# Side-chain changes in a minibinder against a 5'-nucleotidase domain protein

A surface that mixes hydrophobic and charged groups poses a chemical problem: a binder must cover the greasy patches without stranding the neighboring charges away from water or a partner. The site considered here, on a 5'-nucleotidase C-terminal domain-containing protein from a Flavobacteriales bacterium, spread such a mixture across helices and loops. All structures were computed, as was every judgment of whether a change strengthened, weakened or preserved binding; nothing was measured.

Target sequence: MYYKKVLHSLFLFLTVLFISCSDTAKITKVESSMIVFSAETTPEIDAATVELIKPYKMKLEADMSAVLALNEAAMFKSNPEGALGNFVADLTLKKTNDYCKESGIKPANLCLLNNGGLRTSLPEGEITKRRVFELMPFENELVILTLSGAKTQQLFNYLGRINGMPLSGATMSINNKKPGDVMIGGVAMDTTKQYRVVTSDYLAYGGDKMRFFKNPVNFELVHHKLRDAIIEFIIEEHAAGRKLSAKKDGRIKVVE

The starting binder had 63 residues and three helices: MSEKERRREIALFIGMLMYLYEKDGGKDPQALAAIKKLGKELGIDLDELYSSPFFIYKLKKFF

Computed backbone of the complex, before any changes:
């Protein structure tokens, strides 16, 4: 059972101080101009709702227009693998394992996500926070499922049947819709072992008919949203002086 | 703007406003009211928003 925190309606807001600064005014005017409606960014809604959201539009525009990093080349989703799917799956596995280290829990062995959850591409050049919201508009949270070796085999059988999904921490071949050469962490998959899979709560709870996620050996909440992991990773790459980069690398190969 | 594009932009704005609401500590009653009114614009009852983690799945059809 999951709860979101109930808002506290008792807060009163403090006094507003007037501070005049020419440099701040220029930034504020640009932000106000970008928040001032264009036909493309202003949905038609009732006037009472427009007034209700008005205090938030400027703050959201400022936050959402922030450039988080530079992308080396445009990333798109595709099957059996794609640069975008590889990028998001790789960062998700990395960030999940960073969170696991902080929380003192075991790391995930692999990540599985769905292409349907990736709602736009990442363009070459500037990547804004808004673009990440357009890419991942969902409040999906990260979960780790411990799968039996048998359920792990069913996962790769499924990837063979549907011609791949966003995957990290594993490689495979697909021959006539069947999986082969499955490696997890560089080691051949062993059906007598258990594997820890990080995925979205959407998939874990049965989204896209992920039947191999039913009755896992263990179910653990990571307590982080997938979109927040994406934002944090992008910021970290930029802080390290790196452009975002991803390629198809043959992690899912279709063979004759 | 098409009706499909309009609904998607409203759903996207709900997500961004929820992000802001939670970042500010989940305590702004006007932000919560705005989220709920925007949900009604999409035909979604969000009164149960924070009693269930599955709210976002109600918005999936708009993306």
């Amino acid at each position: 059972m999951y709860y979101k925190k109930v808002l506290h309606s008792l807060f009163l807001f403090l006094t507003v101080l007037f501070i005049s600064c020419s440099d701040t005014a220029k930034i504020t005017k640009v932000e106000s101009s970008m928040i001032v409606f264009s036909a493309e960014t202003t949905p038609e809604i009732d006037a009472a709702t427009v007034e209700l959201i008005k205090p938030y539009k400027m703050k959201l525009e400022a936050d959402m227009s922030a450039v988080l990093a530079l992308n080396e080349a445009a990333m798109f989703k595709s099957n059996p693998e794609g640069a975008l799917g590889n990028f998001v799956a790789d960062l998700t596995l990395k960030k999940t394992n960073d969170y696991c280290k902080e929380s003192g829990i075991k790391p995930a062995n692999l990540c599985l996500l769905n292409n349907g959850g990736l709602r736009t591409s990442l363009p070459e050049g500037e990547i804004t926070k808004r673009r990440v919201f357009e890419l991942m508009p969902f409040e999906n949270e990260l979960v780790i499922l411990t799968l039996s070796g048998a359920k792990t085999q069913q996962l790769f059988n499924y990837l063979g049947r549907i011609n791949g999904m966003p995957l990290s921490g594993a490689t495979m071949s697909i021959n006539n819709k069947k999986p082969g050469d499955v490696m997890i962490g560089g080691v051949a998959m062993d059906t007598t072992k258990q594997y820890r899979v990080v995925t979205s709560d959407y998939l874990a709870y049965g989204g896209d008919k992920m039947r191999f996620f039913k009755n896992p050996v263990n179910f653990e909440l990571v307590h982080h949203k997938l979109r927040d992991a994406i934002i944090e990773f992008i910021i970290e790459e930029h802080a390290a002086g790196r452009k975002l980069s991803a390629k198809k690398d043959g992690r899912i190969k279709v063979v004759e | 703007m098409s009706e499909k594009e309009r609904r998607r932009e409203i759903a996207l704005f709900i997500g961004m406003l929820m992000y802001l609401y939670e970042k500010d500590g989940g305590k702004d009653p006007q932000a919560l009211a705005a989220i709920k009114k925007l949900g009604k614009e999409l035909g979604i009852d969000l009164d149960e928003l924070y009693s269930s983690p599955f709210f976002i799945y109600k918005l999936k059809k708009f993306f």

Each variant was built on the running best, initially this starting design, and replaced it only if predicted to be better. All changes were made in the binder.

## 1. M16A/L17I

In binder helix 1, Met16 lay against the target's Leu60, Met64 and Phe133, and Leu17 against the target's Tyr56 and Leu60. Compared with the running best, M16A/L17I produced far looser predicted binding.

The binder shifted, with Ala16 touching target Phe37 and Leu60, and Ile17 touching target Ile53 and Tyr56. Alanine may have left a hydrophobic space underfilled, although its effect could not be separated from that of isoleucine.

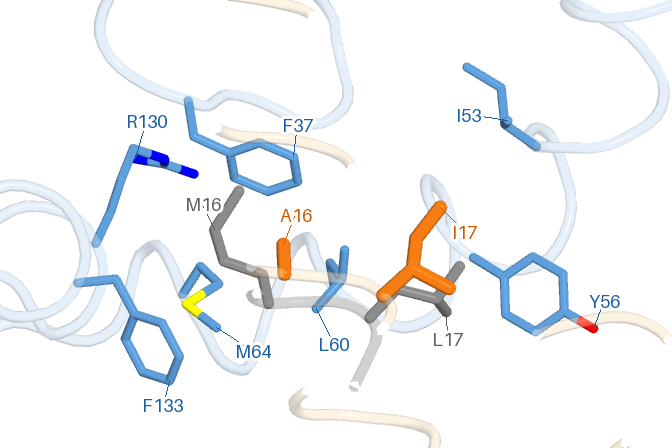
M16A/L17I, with old side chains in gray, new ones in orange and target residues, including Tyr56, Leu60, Met64 and Phe133, in blue. In every panel, a dashed line is a polar contact in that particular model; the description keeps to bonds found in a majority of the models.

## 2. M16E/Y57Q

This variant changed Met16, beside target Leu60, Met64 and Phe133, and helix 3's Tyr57, which hydrogen-bonded to target Asp201 and the backbone of Tyr202. Predicted affinity after M16E/Y57Q was essentially unchanged.

In a shifted pose, Glu16 kept methionine's neighbors and added a salt bridge to target Arg130, while Gln57 only grazed target Tyr202. A gain at one position may have offset a loss at the other.

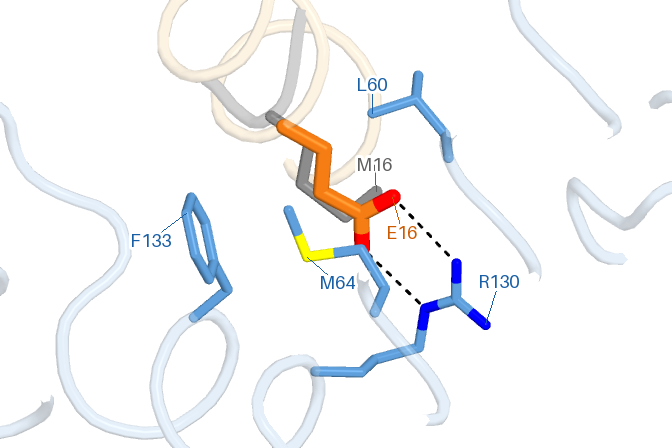
M16E among target Leu60, Met64, Arg130 and Phe133.

## 3. F54N

Phe54, in binder helix 3, rested on target Tyr205. When F54N was modeled, the stability of the complex was about the same.

Asn54 found no lasting partner, while binder Lys60 gained a hydrogen bond to target Tyr202. The aromatic contact apparently contributed little, or was compensated.

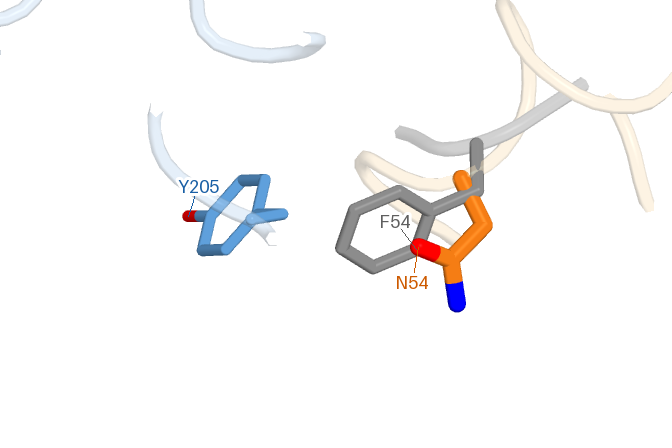
F54N beside target Tyr205.

## 4. F13E/F54N

Phe13 of helix 1 sat against target Ile53, Lys57 and Leu60, and was changed along with Phe54, the neighbor of target Tyr205. The F13E/F54N substitutions were predicted to reduce affinity greatly.

The binder could no longer be placed reliably, so its contacts were unknown. Because F54N alone had been neutral, F13E was the likely cause, plausibly because a carboxylate pays heavily to shed water against a hydrophobic patch.

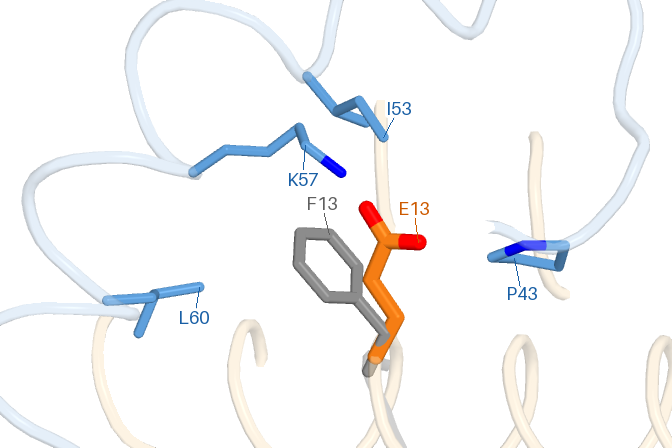
F13E, laid onto the earlier design's pose, with target Pro43, Ile53, Lys57 and Leu60.

## 5. D24E/K37R

Binder Asp24 formed a salt bridge with target Lys59, and Lys37 in helix 2 touched target Thr49 and Leu52. Variant D24E/K37R was computed to be affinity-preserving.

Although the pose moved, Glu24 kept the bridge and Arg37 stayed against target Leu52. Both changes conserved charge, which probably made them easy to accommodate.

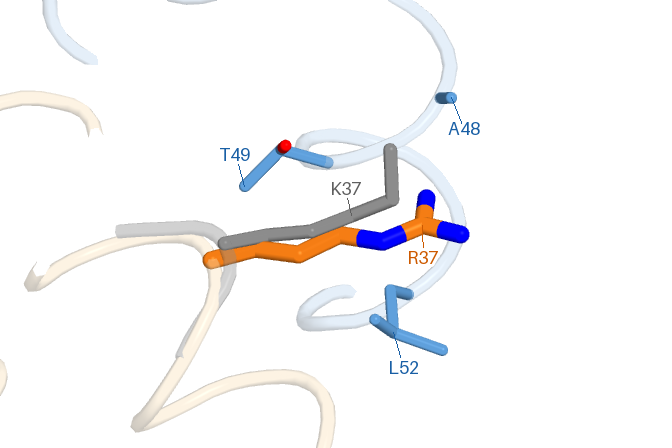
K37R near target Ala48, Thr49 and Leu52.

## 6. G15L

Gly15 in helix 1 made only glancing contact with target Phe133, Glu139 and Arg227. In the model, the G15L variant seemed to bind about as strongly as the running best.

Leu15 reached target Phe133, Pro137 and Glu139, but the binder shifted and its Lys60 left target Tyr202. Making room for leucine may have cost as much as the added contact returned.

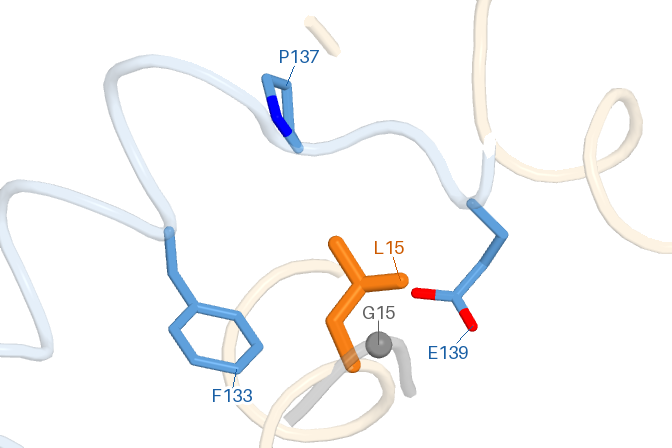
G15L facing target Phe133, Pro137 and Glu139.

## 7. M16E/I56S

Binder Met16, against target Leu60, Met64 and Phe133, was changed together with helix 3's Ile56, which touched target Glu139. M16E/I56S produced tighter predicted binding and became the running best.

Glu16 lay along target Met64 and Phe133 and formed a salt bridge with Arg130. Ser56 touched target Phe138, and the backbone of binder Pro53 gained a hydrogen bond to target Asn140. Glutamate can offer both a short hydrocarbon stem and a charged tip, and serine may have fitted the target loop more easily, but this variant could not divide the credit.

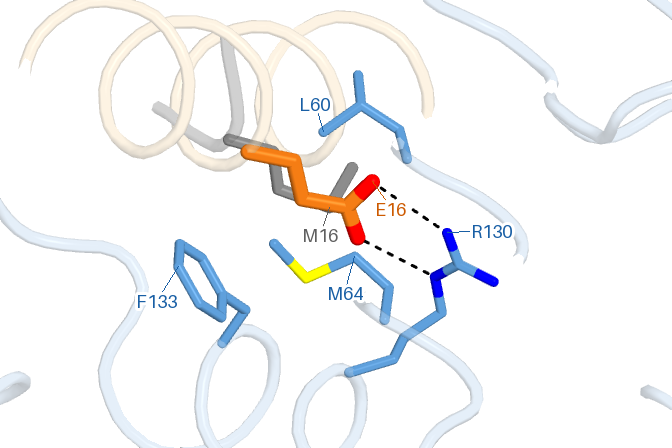
M16E with target Leu60, Met64, Arg130 and Phe133.

## 8. E16T

The binder's new Glu16 contacted target Met64 and Phe133 and paired with Arg130. Predicted affinity after E16T was sharply reduced.

Thr16 touched target Leu60, Met64 and Phe133, but the salt bridge vanished, the pose shifted, and binder Tyr19 lost its hydrogen bond to target Lys129. Threonine is short and branches next to the backbone, a shape that probably suited this helical position poorly.

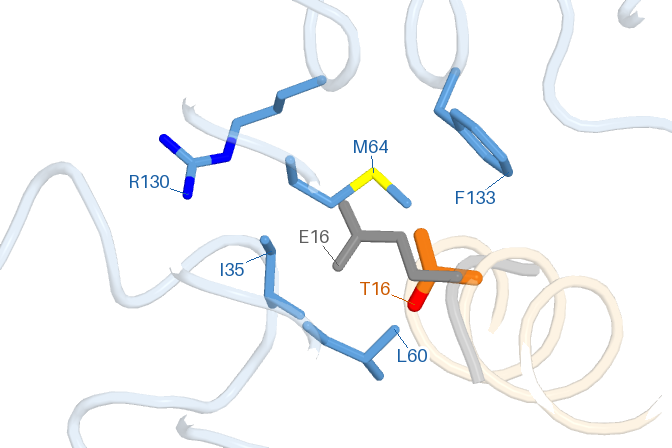
E16T surrounded by target Ile35, Leu60, Met64, Arg130 and Phe133.

## 9. L20Q

Leu20 in helix 1 leaned on target Tyr56, Lys59 and Leu60. When L20Q was modeled, the complex was about as stable as before.

Of those partners, Gln20 retained only Leu60. The position may have been exposed enough for a polar amide to remain hydrated.

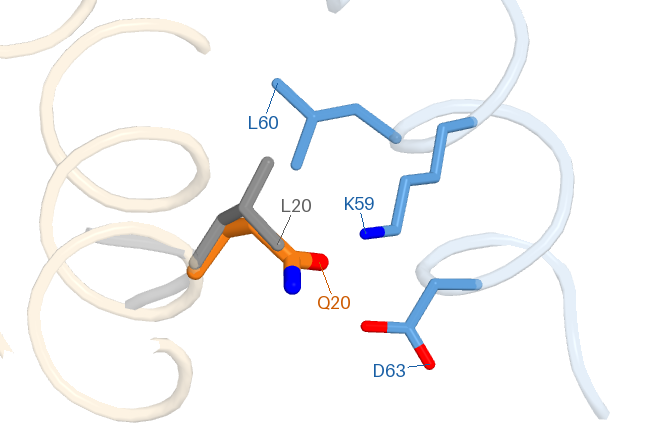
L20Q, with the old binder laid onto the new pose, near target Lys59, Leu60 and Asp63.

## 10. G15V

Binder Gly15 still only brushed target Phe133, Glu139 and Arg227. The G15V substitution enhanced predicted affinity and was carried forward with M16E/I56S.

Val15 settled against target Phe133 and Pro137, and binder Phe13, Glu16 and Leu38 gained contacts with target Lys57, Leu60 and Ile53, respectively. Valine probably filled a small gap without the displacement seen with leucine, although leucine had been tried in an earlier design.

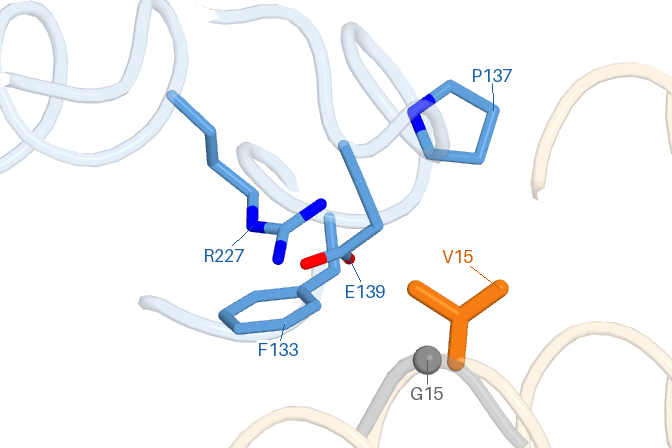
G15V facing target Phe133, Pro137, Glu139 and Arg227.

## 11. A33E/F55Y

Ala33 in helix 2 scarcely reached target Leu52, while Phe55 in helix 3 lay against target Glu139. Variant A33E/F55Y was predicted to preserve affinity.

Glu33 made fuller contact with target Leu52, and Tyr55 stayed on target Glu139. Neither new polar group gained a bonding partner on the target, which may explain the lack of benefit.

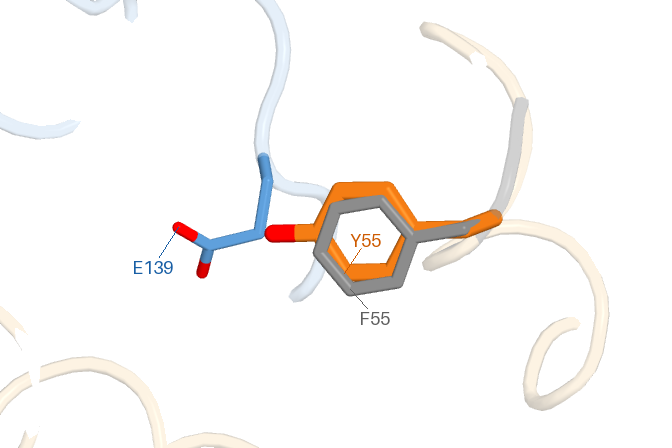
F55Y beside target Glu139.

## 12. E16M

Binder Glu16, now touching target Leu60, Met64 and Phe133 and paired with Arg130, was returned to methionine. The E16M variant seemed, by computation, to bind less strongly than the running best.

Met16 kept the hydrophobic contacts, and binder Glu9 took over the pairing with target Arg130, but binder Arg8 lost its salt bridge to target Glu134. This reversal isolated glutamate's advantage over methionine, perhaps because the longer, flexible methionine supported the surrounding contacts less well.

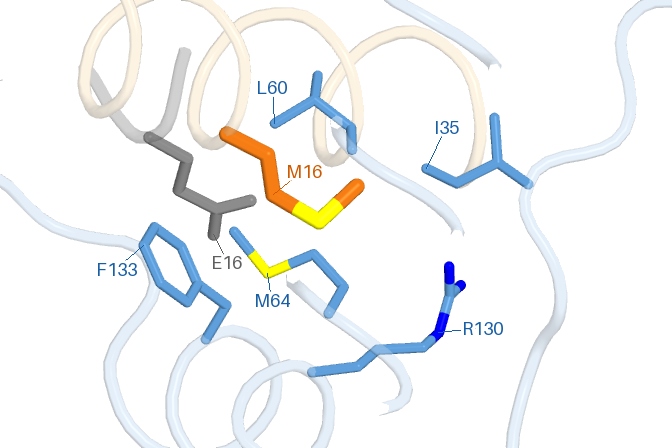
E16M among target Ile35, Leu60, Met64, Arg130 and Phe133.

## 13. Q30K

Gln30 in helix 2 touched target Leu52 and Tyr56 and hydrogen-bonded to the Leu52 backbone. Compared with the running best, Q30K produced equivalent predicted binding.

Lys30 kept both neighbors without the hydrogen bond. That bond was probably worth little, as is common where water can substitute.

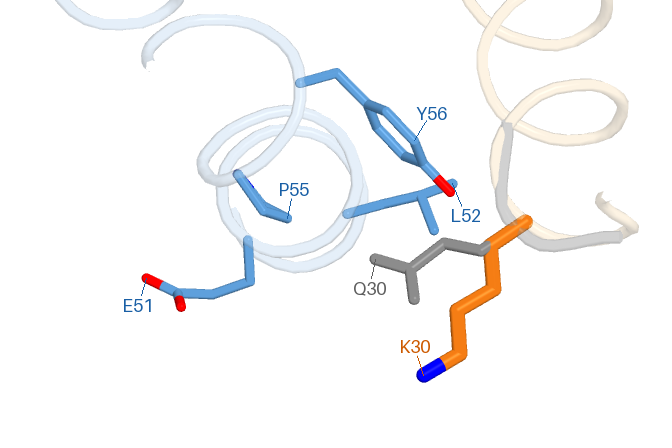
Q30K near target Glu51, Leu52, Pro55 and Tyr56.

## 14. E16L

Leucine replaced binder Glu16, which lay against target Leu60, Met64 and Phe133 and bridged to Arg130. Computed affinity after E16L was about the same.

Leu16 held the same hydrophobic partners, while binder Glu9 paired with target Arg130. A charge at position 16 therefore appeared dispensable. Leucine may have fitted well enough to compensate, though the contacts did not clearly explain why methionine had not. Glu16 stayed in the running best.

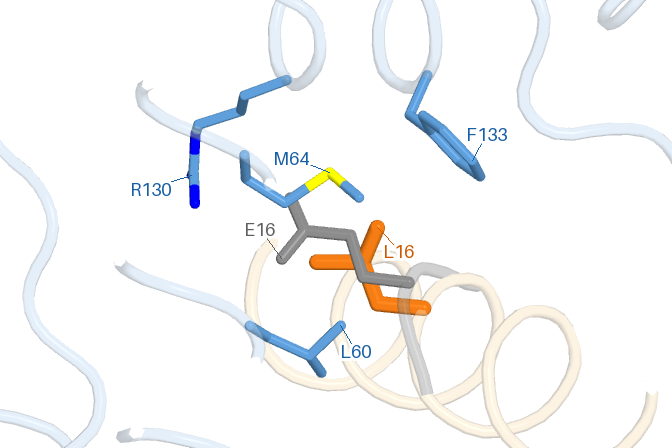
E16L with target Leu60, Met64, Arg130 and Phe133.

## 15. F63M

The binder's C-terminal Phe63 rested against target Arg119 and Pro137. When F63M was modeled, the complex was destabilized.

Met63 touched target Pro137 and Phe138 but not Arg119, and binder Arg8 and Leu12 also lost contacts. A flat aromatic ring can lie favorably against both arginine and proline, which methionine probably could not reproduce.

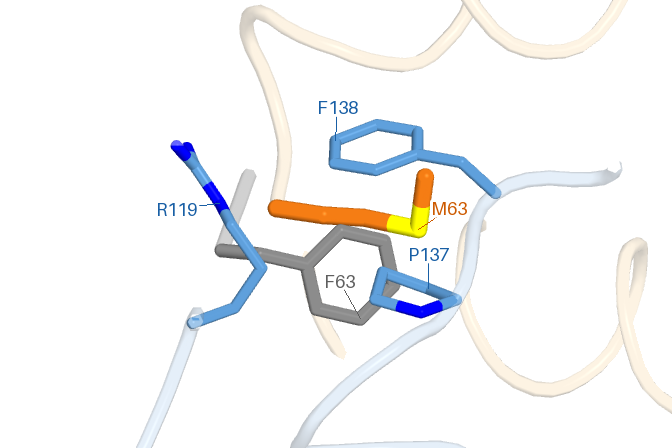
F63M beside target Arg119, Pro137 and Phe138.

## 16. L12G/Y57F

Leu12 of helix 1 contacted target Arg130, Phe133 and Glu134. Binder Tyr57 by now lay among target Phe138, Asn140 and Tyr202, hydrogen-bonding to Asn140. The L12G/Y57F substitutions greatly reduced predicted affinity.

Gly12 merely grazed target Phe37, and Phe57 kept only target Tyr202. Glycine removed a side chain and tends to loosen helices, while phenylalanine lacked tyrosine's hydroxyl. Either change, or both, could have been responsible.

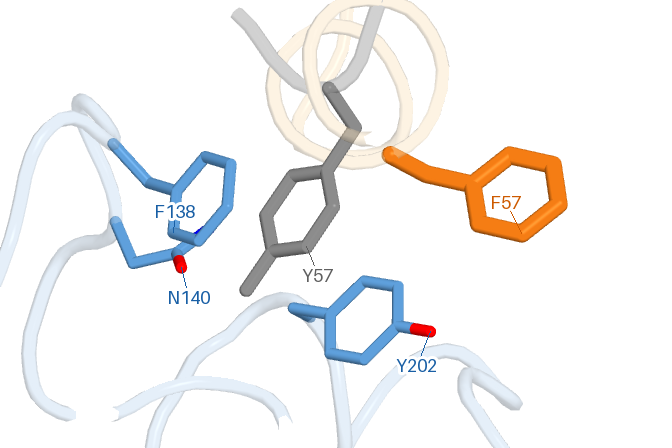
Y57F with target Phe138, Asn140 and Tyr202.

## 17. L12Y/E41K

Binder Leu12, against target Arg130, Phe133 and Glu134, was changed along with helix 2's Glu41, which touched target Ile45. Variant L12Y/E41K was computed to be affinity-lowering.

Tyr12 contacted target Glu134 and Pro137, leaving Arg130 and Phe133, while Lys41 formed a salt bridge with target Asp46. The ring may have been too bulky for leucine's place, though neither change was tested alone.

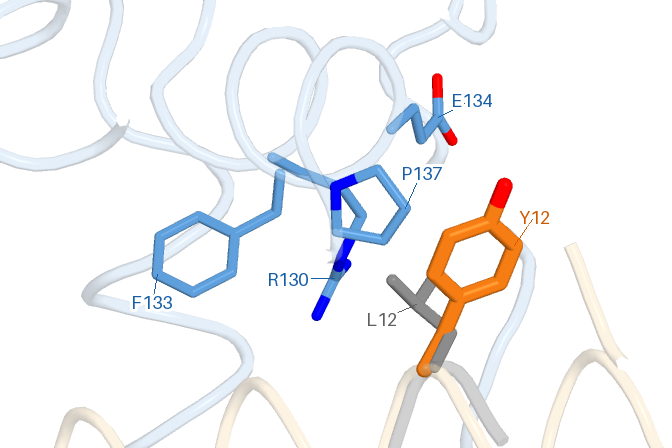
L12Y near target Arg130, Phe133, Glu134 and Pro137.

## 18. E9I/Y57V

Glu9 in helix 1 had no persistent partner in the running best, whereas binder Tyr57 engaged target Phe138, Asn140 and Tyr202. In the model, the E9I/Y57V variant seemed to bind less strongly than the running best.

Ile9 found target Ile35, Val36, Phe37 and Pro43, but Val57 made no lasting contact. The new hydrophobic contacts may have been too little to repay the loss of tyrosine, although the two effects were not separated.

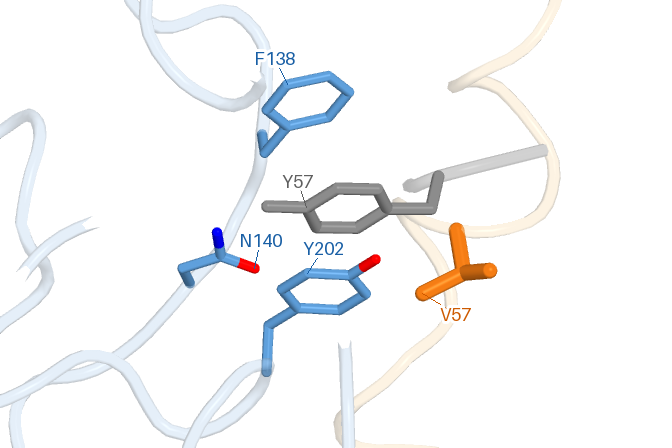
Y57V with target Phe138, Asn140 and Tyr202.

## The best design and what the target favored

The overall best was variant 10, which carried G15V/M16E/I56S and was predicted to bind far better than the start, with a confidently modeled interface.

Its sequence: MSEKERRREIALFIVELMYLYEKDGGKDPQALAAIKKLGKELGIDLDELYSSPFFSYKLKKFF

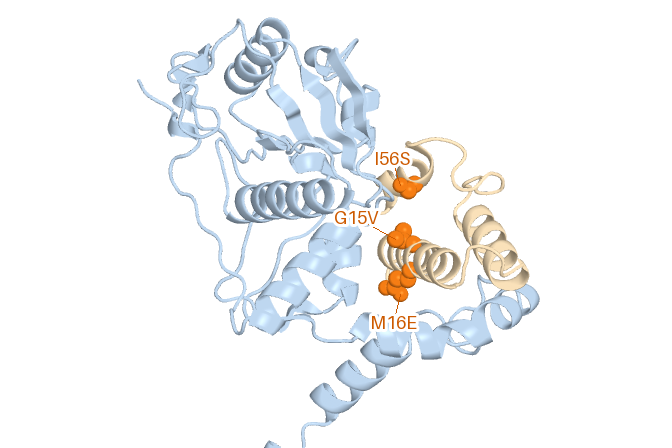
The whole final complex, with the target in pale blue, the binder in pale orange and the side chains changed by G15V/M16E/I56S as orange spheres.

The predictions favored a binder whose helix 1 covered the target's hydrophobic surface, from Ile53 and Leu60 to Phe133 and Pro137, with side chains of well-matched size. The clearest evidence was for compact valine at binder position 15 and for glutamate or leucine at 16, where methionine was worse and threonine much worse. Paired changes also suggested keeping binder Leu12 and Phe13.

Against the target's loops, the predictions favored an aromatic ring at binder position 63 and, less directly, tyrosine at 57. Binder Ser56 belonged to the best design and hydrogen-bonded to the backbone of target Glu139, but its contribution was never isolated. Binder positions 20, 24, 30, 33, 37, 41 and 54 to 55 offered no evidence of gain: the change at 41 came only in a weaker pair, and the others were neutral.

The predictions argued against losing the ring at 63 or placing a short side chain at 16 and, from paired changes, against a negative charge at 13, glycine or a bulky ring at 12, and trimming the tyrosine at 57.